The target is an SCO family protein from Amycolatopsis.

Target sequence: MNSSCCTPPGSGSATIVRPVPTVGGNFRLIDDSGTEVTEQSYFGKYLLVFFGFTRCQTVCPPALARIDRVLDKLGELGNRVQALYVTVDPERDTPDVLHAFLAARHPRITGLTGSAEEIESMKKAYHVHARRVDDPDGYRMPHSAFTFLMGPQGEYLTHFADTVDSKDIAAAAERFLAVR

Starting binder sequence: PLKVKDVIENYSELVPLETPKGEYKVHVSLTMADFDEEDNLVTIIAWTMIYDKDGKLLPKGPILIAEASVNTPLDELLKKILEVVEKEVIDKL

The two are predicted to dock like this:
């Protein structure tokens, strides 16, 4: 039975896949010493950027340890890298909270926080979606957390999922660092 | 067969894909950026990492944005993701 109605051509709802137009960009945040920082504060350095929060006790501790191992494996090249821990929970992760969380165990990692709007702006620029399930004692993020590698002009270079070994991250980063 | 809705409700783990000639492996992680309940459409961020035949991680893995129905077969979405990775990175190697 054939309908005589003008049915549109059979181009159903097409799945569209395209590269994101940009990754990274301008930000204005506060570091864990209470100093206002922008993307320009880090020009000249490569960045390892990780989005997390201090109350995350599952994915964040291994990610921070992995960043330290990457910096160790880079040796002298690691002096050209600044590691940033950007909170997705700025209401609870104040500068003092981030400092207490990072200073003793991860002194090479600088915490960044800010207003909810400032953090949301940076999350959008990096295409980061962080969802949490609150409960009385805290919460878990059972999914991967990404570490970004940014270049010395703030340009996006690549990213790494939480399953990537520190040796592979260091090797990939060296390919950018060796080019000067 | 699995649909987009079957994997997007939560963060997905890495899904290993292989290029048609087996020269590269592309690991894809999917996260939901937006869900339009009225139209049953999702916006998905696809995080890709590319390994060569020796298992070495290449320094470029594109981040992609996908727009699909929740009812889209997952293998259809992954095929389109792989096509874009090939066009944007692998074909340029």
């Amino acid at each position: 039975m054939n309908s005589s109605c003008c049915t549109p051509p059979g181009s159903g709802s097409a799945t569209i896949v395209r590269p994101v137009p940009t990754v990274g960009g301008n930000f204005r945040l506060i570091d864990d010493s209470g100093t206002e920082v922008t993307e320009q504060s880090y020009f000249g350095k490569y960045l390892l950027v990780f989005f997390g929060f201090t109350r995350c006790q599952t994915v964040c501790p291994p990610a921070l340890a992995r960043i330290d191992r990457v910096l160790d494996k880079l040796g002298e090249l690691g002096n050209r890298v600044q590691a940033l821990y950007v909170t997705v929970d700025p209401e609870r992760d104040t500068p003092d909270v981030l400092h207490a969380f990072l200073a003793a165990r991860h002194p090479r990692i600088t915490g960044l926080t800010g207003s909810a709007e400032e953090i949301e702006s940076m999350k959008k620029a990096y295409h980061v979606h962080a969802r949490r399930v609150d409960d009385p004692d805290g919460y878990r993020m059972p999914h991967s957390a990404f570490t970004f590698l940014m270049g010395p002009q703030g340009e996006y270079l690549t990213h790494f999922a939480d399953t990537v070994d520190s040796k592979d991250i260091a090797a990939a980063a060296e390919r950018f660092l060796a080019v000067r | 067969p699995l649909k987009v809705k079957d994997v997007i409700e939560n963060y997905s783990e890495l899904v290993p894909l292989e290029t048609p000639k087996g020269e590269y492996k592309v690991h894809v992680s999917l996260t939901m950026a937006d869900f339009d309940e009225e139209d049953n459409l999702v916006t998905i961020i696809a995080w890709t990492m590319i390994y060569d035949k020796d298992g070495k991680l290449l320094p470029k893995g594109p981040i992609l944005i996908a727009e699909a129905s929740v009812n889209t077969p997952l293998d259809e979405l992954l095929k389109k993701i792989l096509e874009v990775v090939e066009k944007e990175v692998i074909d340029k190697l």

All structures and changes in binding described here are computed predictions, not measurements.

Is the binder mutant P59M/S69L predicted to be neutral as far as binding goes?

Result: No, it is predicted to be highly detrimental, and the starting design remains the running best. The binder's loop residue P59 lies against target R175 and F176 and makes a backbone hydrogen bond to target T158. Methionine keeps none of these contacts, and the binder shifts on the target. Binder position 69 has no steady contact in either form, so the likelier cause is the loss of a rigid proline that shapes the loop.

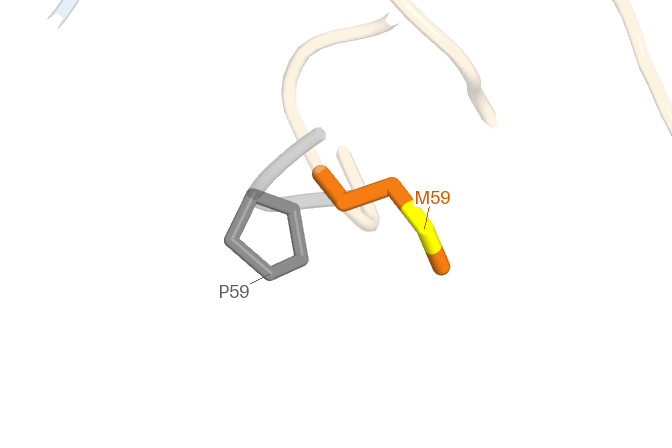
P59M, with the old binder laid onto the new pose, the old side chain gray and the new one orange; target residues, blue in close-ups, are too distant to appear here. These views use one predicted model apiece and draw its polar contacts as dashes; the text counts only contacts that most of the models share.

Would L14V/A66L make the binder better?

Result: Probably not; predicted binding looks about the same, and neither substitution is kept. In the binder's first strand, the shorter V14 no longer reaches target A161. In its fourth strand, L66 rests on target V17, which alanine only grazes, while binder I81 loses its own contact with that valine. The hydrophobic gains and losses may simply cancel.

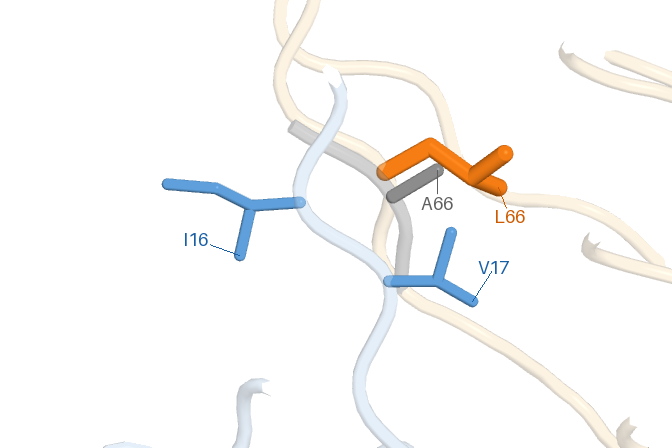
A66L beside target I16 and V17.

Is S29T/L77F expected to raise, lower or preserve binding to the target?

Result: It raises predicted binding, and this mutant becomes the running best. Threonine adds a methyl group in the binder's second strand and turns a glancing touch on target F146 into steady packing. In the binder's helix, the larger F77 does likewise at target T15. Both plausibly fill loose spots in the interface, but their contributions cannot be separated.

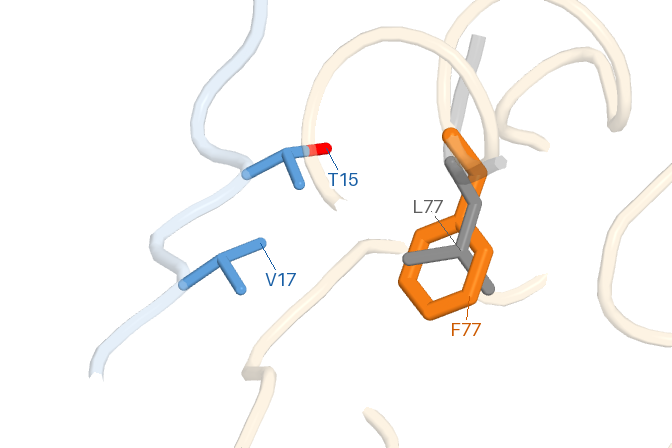
L77F with target T15 and V17.

Does M49W/E88K help or hurt predicted binding?

Result: It hurts, and the mutant is dropped. M49, in the binder's third strand, fits against target H159, F160, A161 and V164. Tryptophan reaches target F146 and hydrogen bonds to the H159 backbone, but gives up V164, while binder loop residues L57 and G61 lose contacts. A rigid ring may suit this site less well than a flexible chain. Binder K88 still touches target P19, although its reversed charge could also matter.

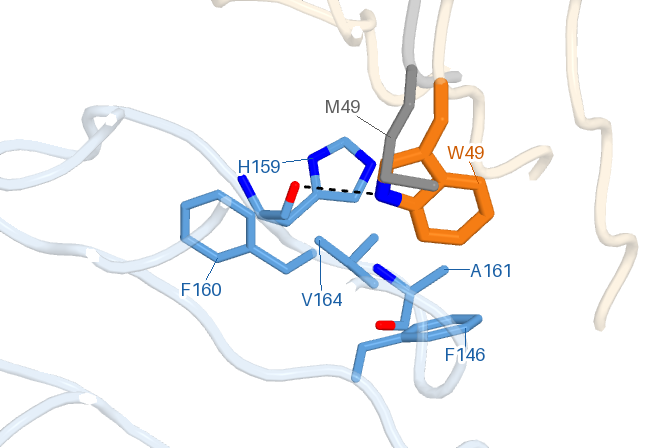
M49W among target F146, H159, F160, A161 and V164.

True or false: would A66W/I81Y be predicted to outperform the running best in binding the target?

Result: False, it is predicted to underperform. Binder W66 settles against target V17, but Y81 in the binder's helix loses the contact that isoleucine makes with the same valine. Binder L64 also comes away from target V17 and R18. Two large aromatic rings probably crowd a patch that smaller aliphatic side chains already cover.

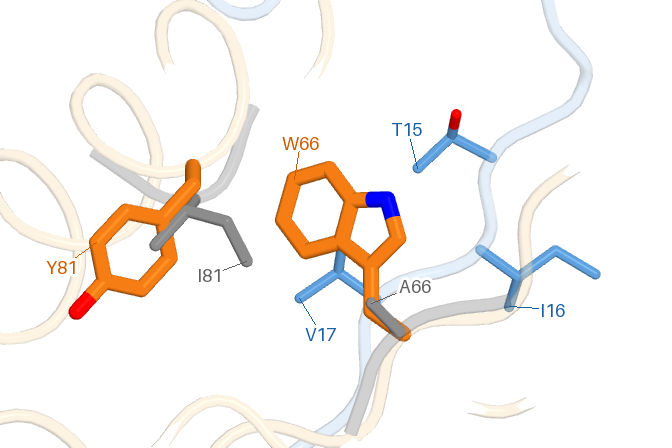
A66W and I81Y near target T15, I16 and V17.

Is I65L/I81L a neutral change for predicted binding?

Result: No, it is detrimental. Binder I65 belongs to the fourth strand, which pairs backbone to backbone with the target's I16 to V20 stretch. Leucine keeps the hydrogen bond to target R18 but loses the packing against R18 and V20, whereas binder L81 still meets target V17. This points to position 65, where isoleucine's branch near the backbone probably suits both the strand and the surface facing it.

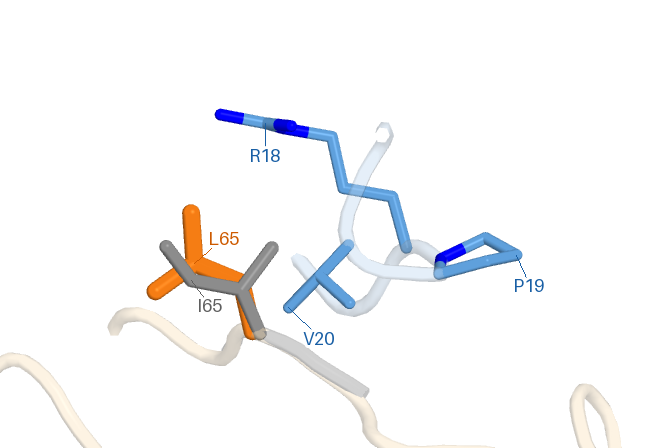
I65L alongside target R18, P19 and V20.

Would S12D/W47F make the binder better?

Result: Probably, yes. Predicted binding improves, and both substitutions join S29T/L77F in the running best. In the binder's third strand, F47 touches the same target residues as tryptophan: H127, F146, F148 and H159. Its neighbor T48 regains a backbone hydrogen bond to target H159 that the starting design also makes, suggesting that the smaller ring lets the strand sit better. Binder D12 has no steady target contact, though an indirect contribution remains possible.

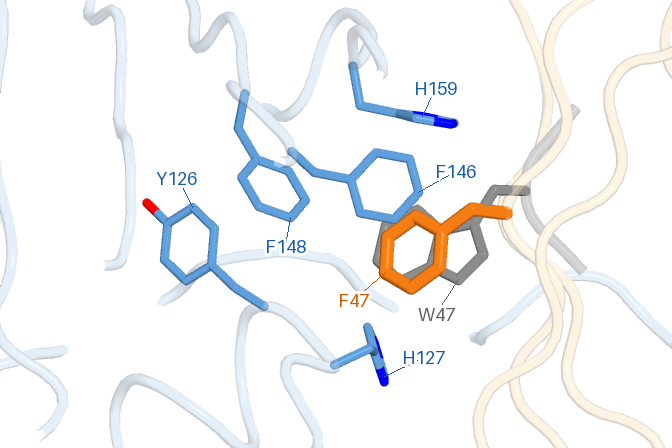
W47F among target Y126, H127, F146, F148 and H159.

Does P59W/A66I raise, lower or preserve modelled binding?

Result: It lowers it sharply. Binder W59 loses the backbone hydrogen bond to target T158, and the binder moves, separating its F47 from target H127 and its M49 from target F160. Binder I66 keeps the contact with target V17. Both replacements of P59 come with a displaced binder and a large drop, which implicates the proline, although neither is tested alone.

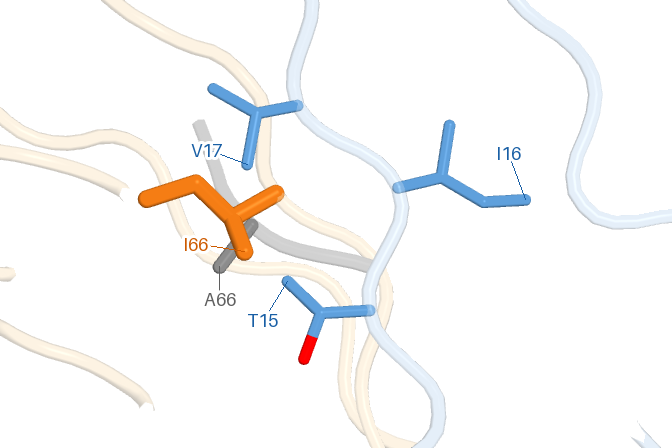
A66I beside target T15, I16 and V17.

Is T48H/L64F expected to help or hurt?

Result: Neither; predicted binding is about level, so the running best stands. Binder F64 covers target V17, R18 and P19 just as leucine does, so this fourth-strand position seems to accept another sizable hydrophobic group. Binder H48 loses the backbone hydrogen bond to target H159, while binder L57 gains one to target R175, which may compensate.

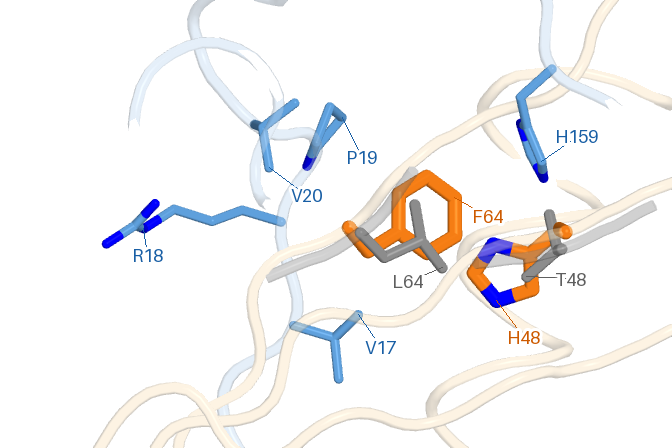
L64F and T48H with target V17, R18, P19, V20 and H159.

True or false: would K60N/A68Y beat the running best in predicted binding?

Result: False, it would underperform. The small A68, in the binder's fourth strand, tucks against target T15. Tyrosine finds no steady contact there, and binder I81 loses target V17, perhaps because the ring does not fit. In the binder's loop, K60 only brushes target L157 and T158, and asparagine makes no lasting contact. Either substitution could contribute.

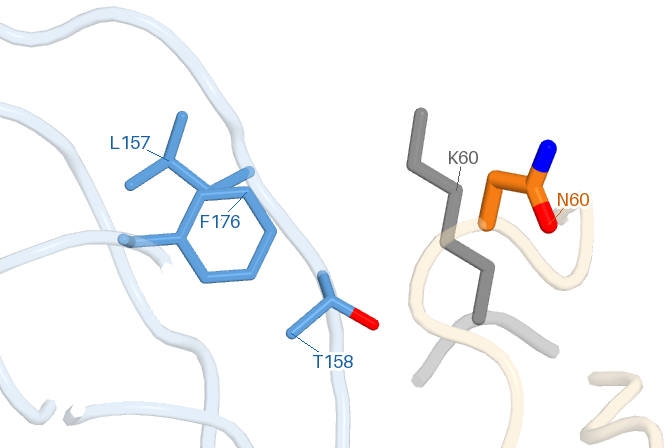
K60N near target L157, T158 and F176.

Is F47L/I65K neutral as far as computed binding goes?

Result: No, it is detrimental. Binder L47 reaches target A161 but loses H127 and F148, suggesting that an aliphatic side chain fills this aromatic site less well. Binder K65 keeps its backbone pairing, yet gives up isoleucine's packing and sets a positive charge beside the target's positive R18. Both substitutions offer a plausible reason for the decline.

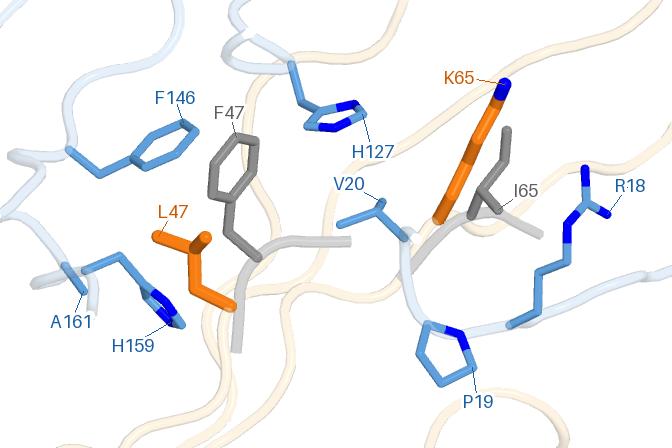
F47L and I65K with target R18, V20, H127, F146, H159 and A161.

Would T29F/T48Y make the binder better?

Result: Probably not; predicted binding looks worse. Binder F29 keeps target F146 and adds A161, and binder Y48 retains the backbone hydrogen bond to target H159. The visible loss is elsewhere, between binder L64 and target R18. The contacts do not readily explain this outcome, but touching more of the target is evidently no guarantee of improvement.

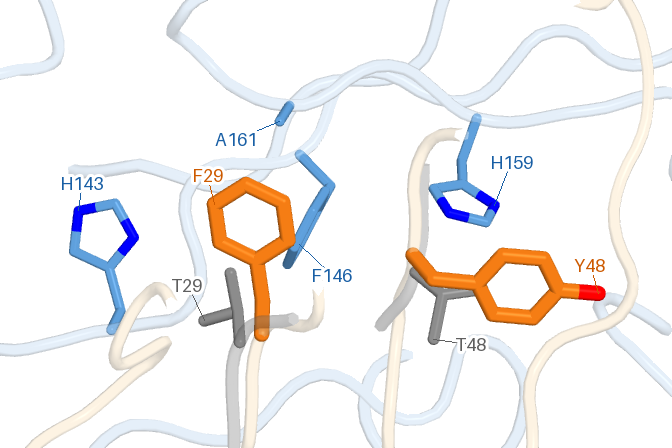
T29F and T48Y with target H143, F146, H159 and A161.

Is H27I/E88N predicted to raise, lower or preserve binding?

Result: It is predicted to lower it. H27, in the binder's second strand, only skims target A161 and T163, and isoleucine makes no steady contact. In the binder's helix, N88 stays against target P19 as glutamate does. Binder Y11 even gains contacts with target P142 and H143, so the interface offers no clear cause.

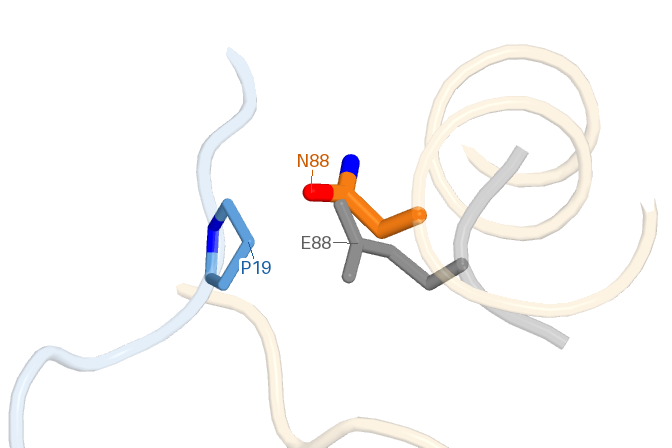
E88N next to target P19.

Does K60R/I65P help or hurt modelled binding?

Result: It hurts badly. Proline lacks the backbone NH that strand pairing uses, and binder P65 bonds to target V17 in place of R18. Nearby, binder I63 loses its backbone hydrogen bond with target V20, and binder L64 leaves target V17. Binder R60 gains a hydrogen bond to the backbone of target L157, but the disrupted pairing probably far outweighs it.

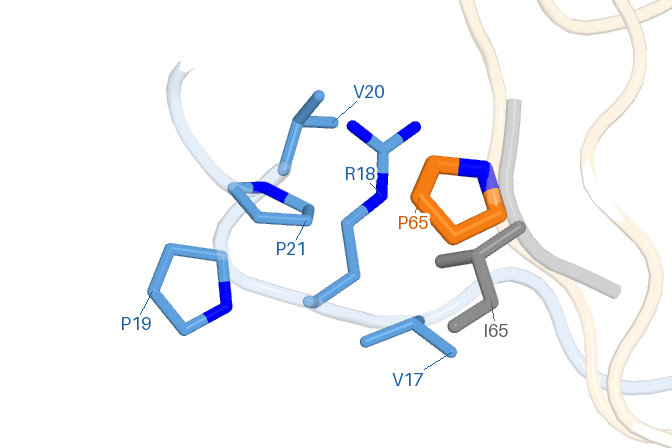
I65P along target V17, R18, P19, V20 and P21.

True or false: would F47W/I63E be expected to bind the target better than the running best?

Result: False, it is expected to do far worse. Binder I63 nestles among target V20, V23, Y156 and H159. Glutamate hydrogen bonds to the last two but loses both valines, and placing a charge in this largely nonpolar site is probably costly. With tryptophan back at position 47, binder T48 again lacks its bond to target H159. That reversal may contribute, but the drop exceeds the gain from S12D/W47F, which points mainly to I63E.

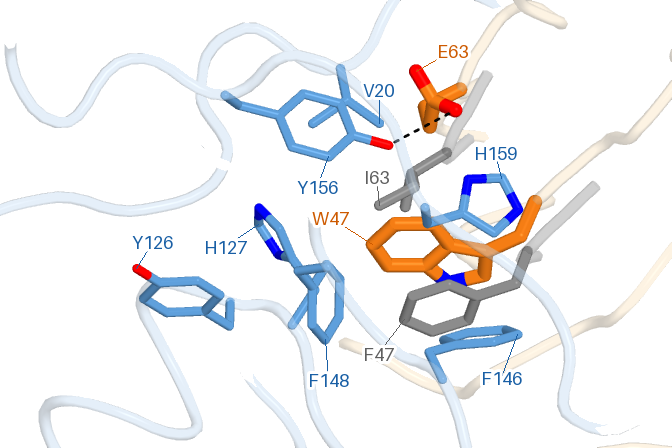
F47W and I63E among target V20, H127, F146, F148, Y156 and H159.

Is M49F/V84L predicted to be a neutral change?

Result: No, it is predicted to be detrimental. Like tryptophan before it, phenylalanine at binder position 49 gains target F146 at the expense of V164. In the binder's helix, L84 keeps target V17 and P19 and adds R18, while binder L64 loses that arginine. The repeated pattern suggests that methionine's flexible reach matters, though crowding by L84 is also possible.

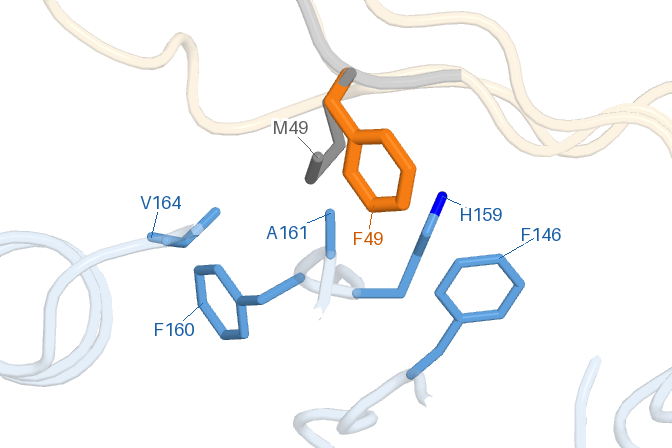
M49F among target F146, H159, F160, A161 and V164.

Would L57M/L64P make the binder better?

Result: Probably not; predicted binding looks worse, and the running best is unchanged. In the binder's loop, M57 gives up leucine's contact with target F160 and only grazes target L157. In the binder's fourth strand, P64 keeps just a trace of leucine's packing over target V17, R18 and P19. Both substitutions shed hydrophobic contact, and proline probably strains the strand as well.

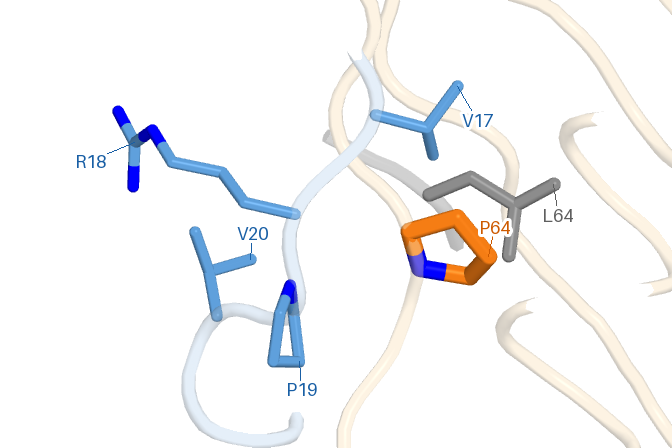
L64P beside target V17, R18, P19 and V20.

The best design overall carries S12D/S29T/W47F/L77F. It is predicted to bind far better than the starting design, and its interface is modelled with confidence.

Final binder sequence: PLKVKDVIENYDELVPLETPKGEYKVHVTLTMADFDEEDNLVTIIAFTMIYDKDGKLLPKGPILIAEASVNTPLDEFLKKILEVVEKEVIDKL

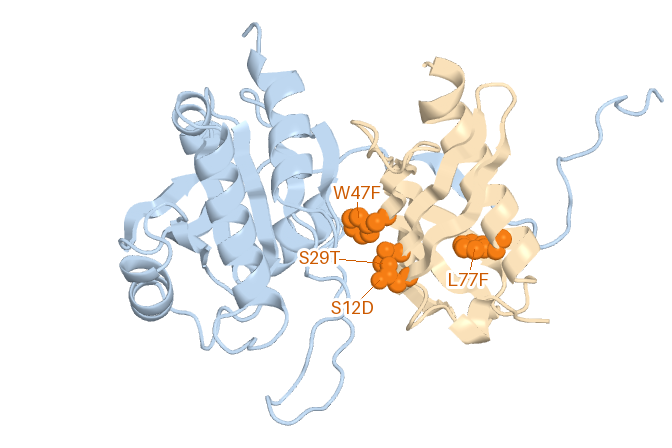
The final complex, with the target pale blue, the binder pale orange and the side chains that differ from the start as orange spheres.

The predictions favor a binder that pairs a strand with the target, using the backbones of binder I63, I65 and E67 against target V20, R18 and I16. That strand does best with isoleucine at 63 and 65 and leucine or phenylalanine at 64, while E67 adds a salt bridge to target R18. A small alanine at binder position 68 and the hydrophobic helix residues F77, I81 and V84 cover target T15, V17 and P19.

They also favor closely fitted side chains around target F146 and H159. On the binder, that means phenylalanine at 47, flexible methionine at 49 and compact threonine at 29, with leucine at 57 and proline at 59 in the adjoining loop.

The largest predicted losses accompany replacing binder P59, putting proline at 65 or putting a charge at 63. Lysine at 65, aromatic rings at 49 and tyrosine at 68 or 81 also look best avoided. Because every mutant carries two substitutions, these preferences for single positions remain inferences.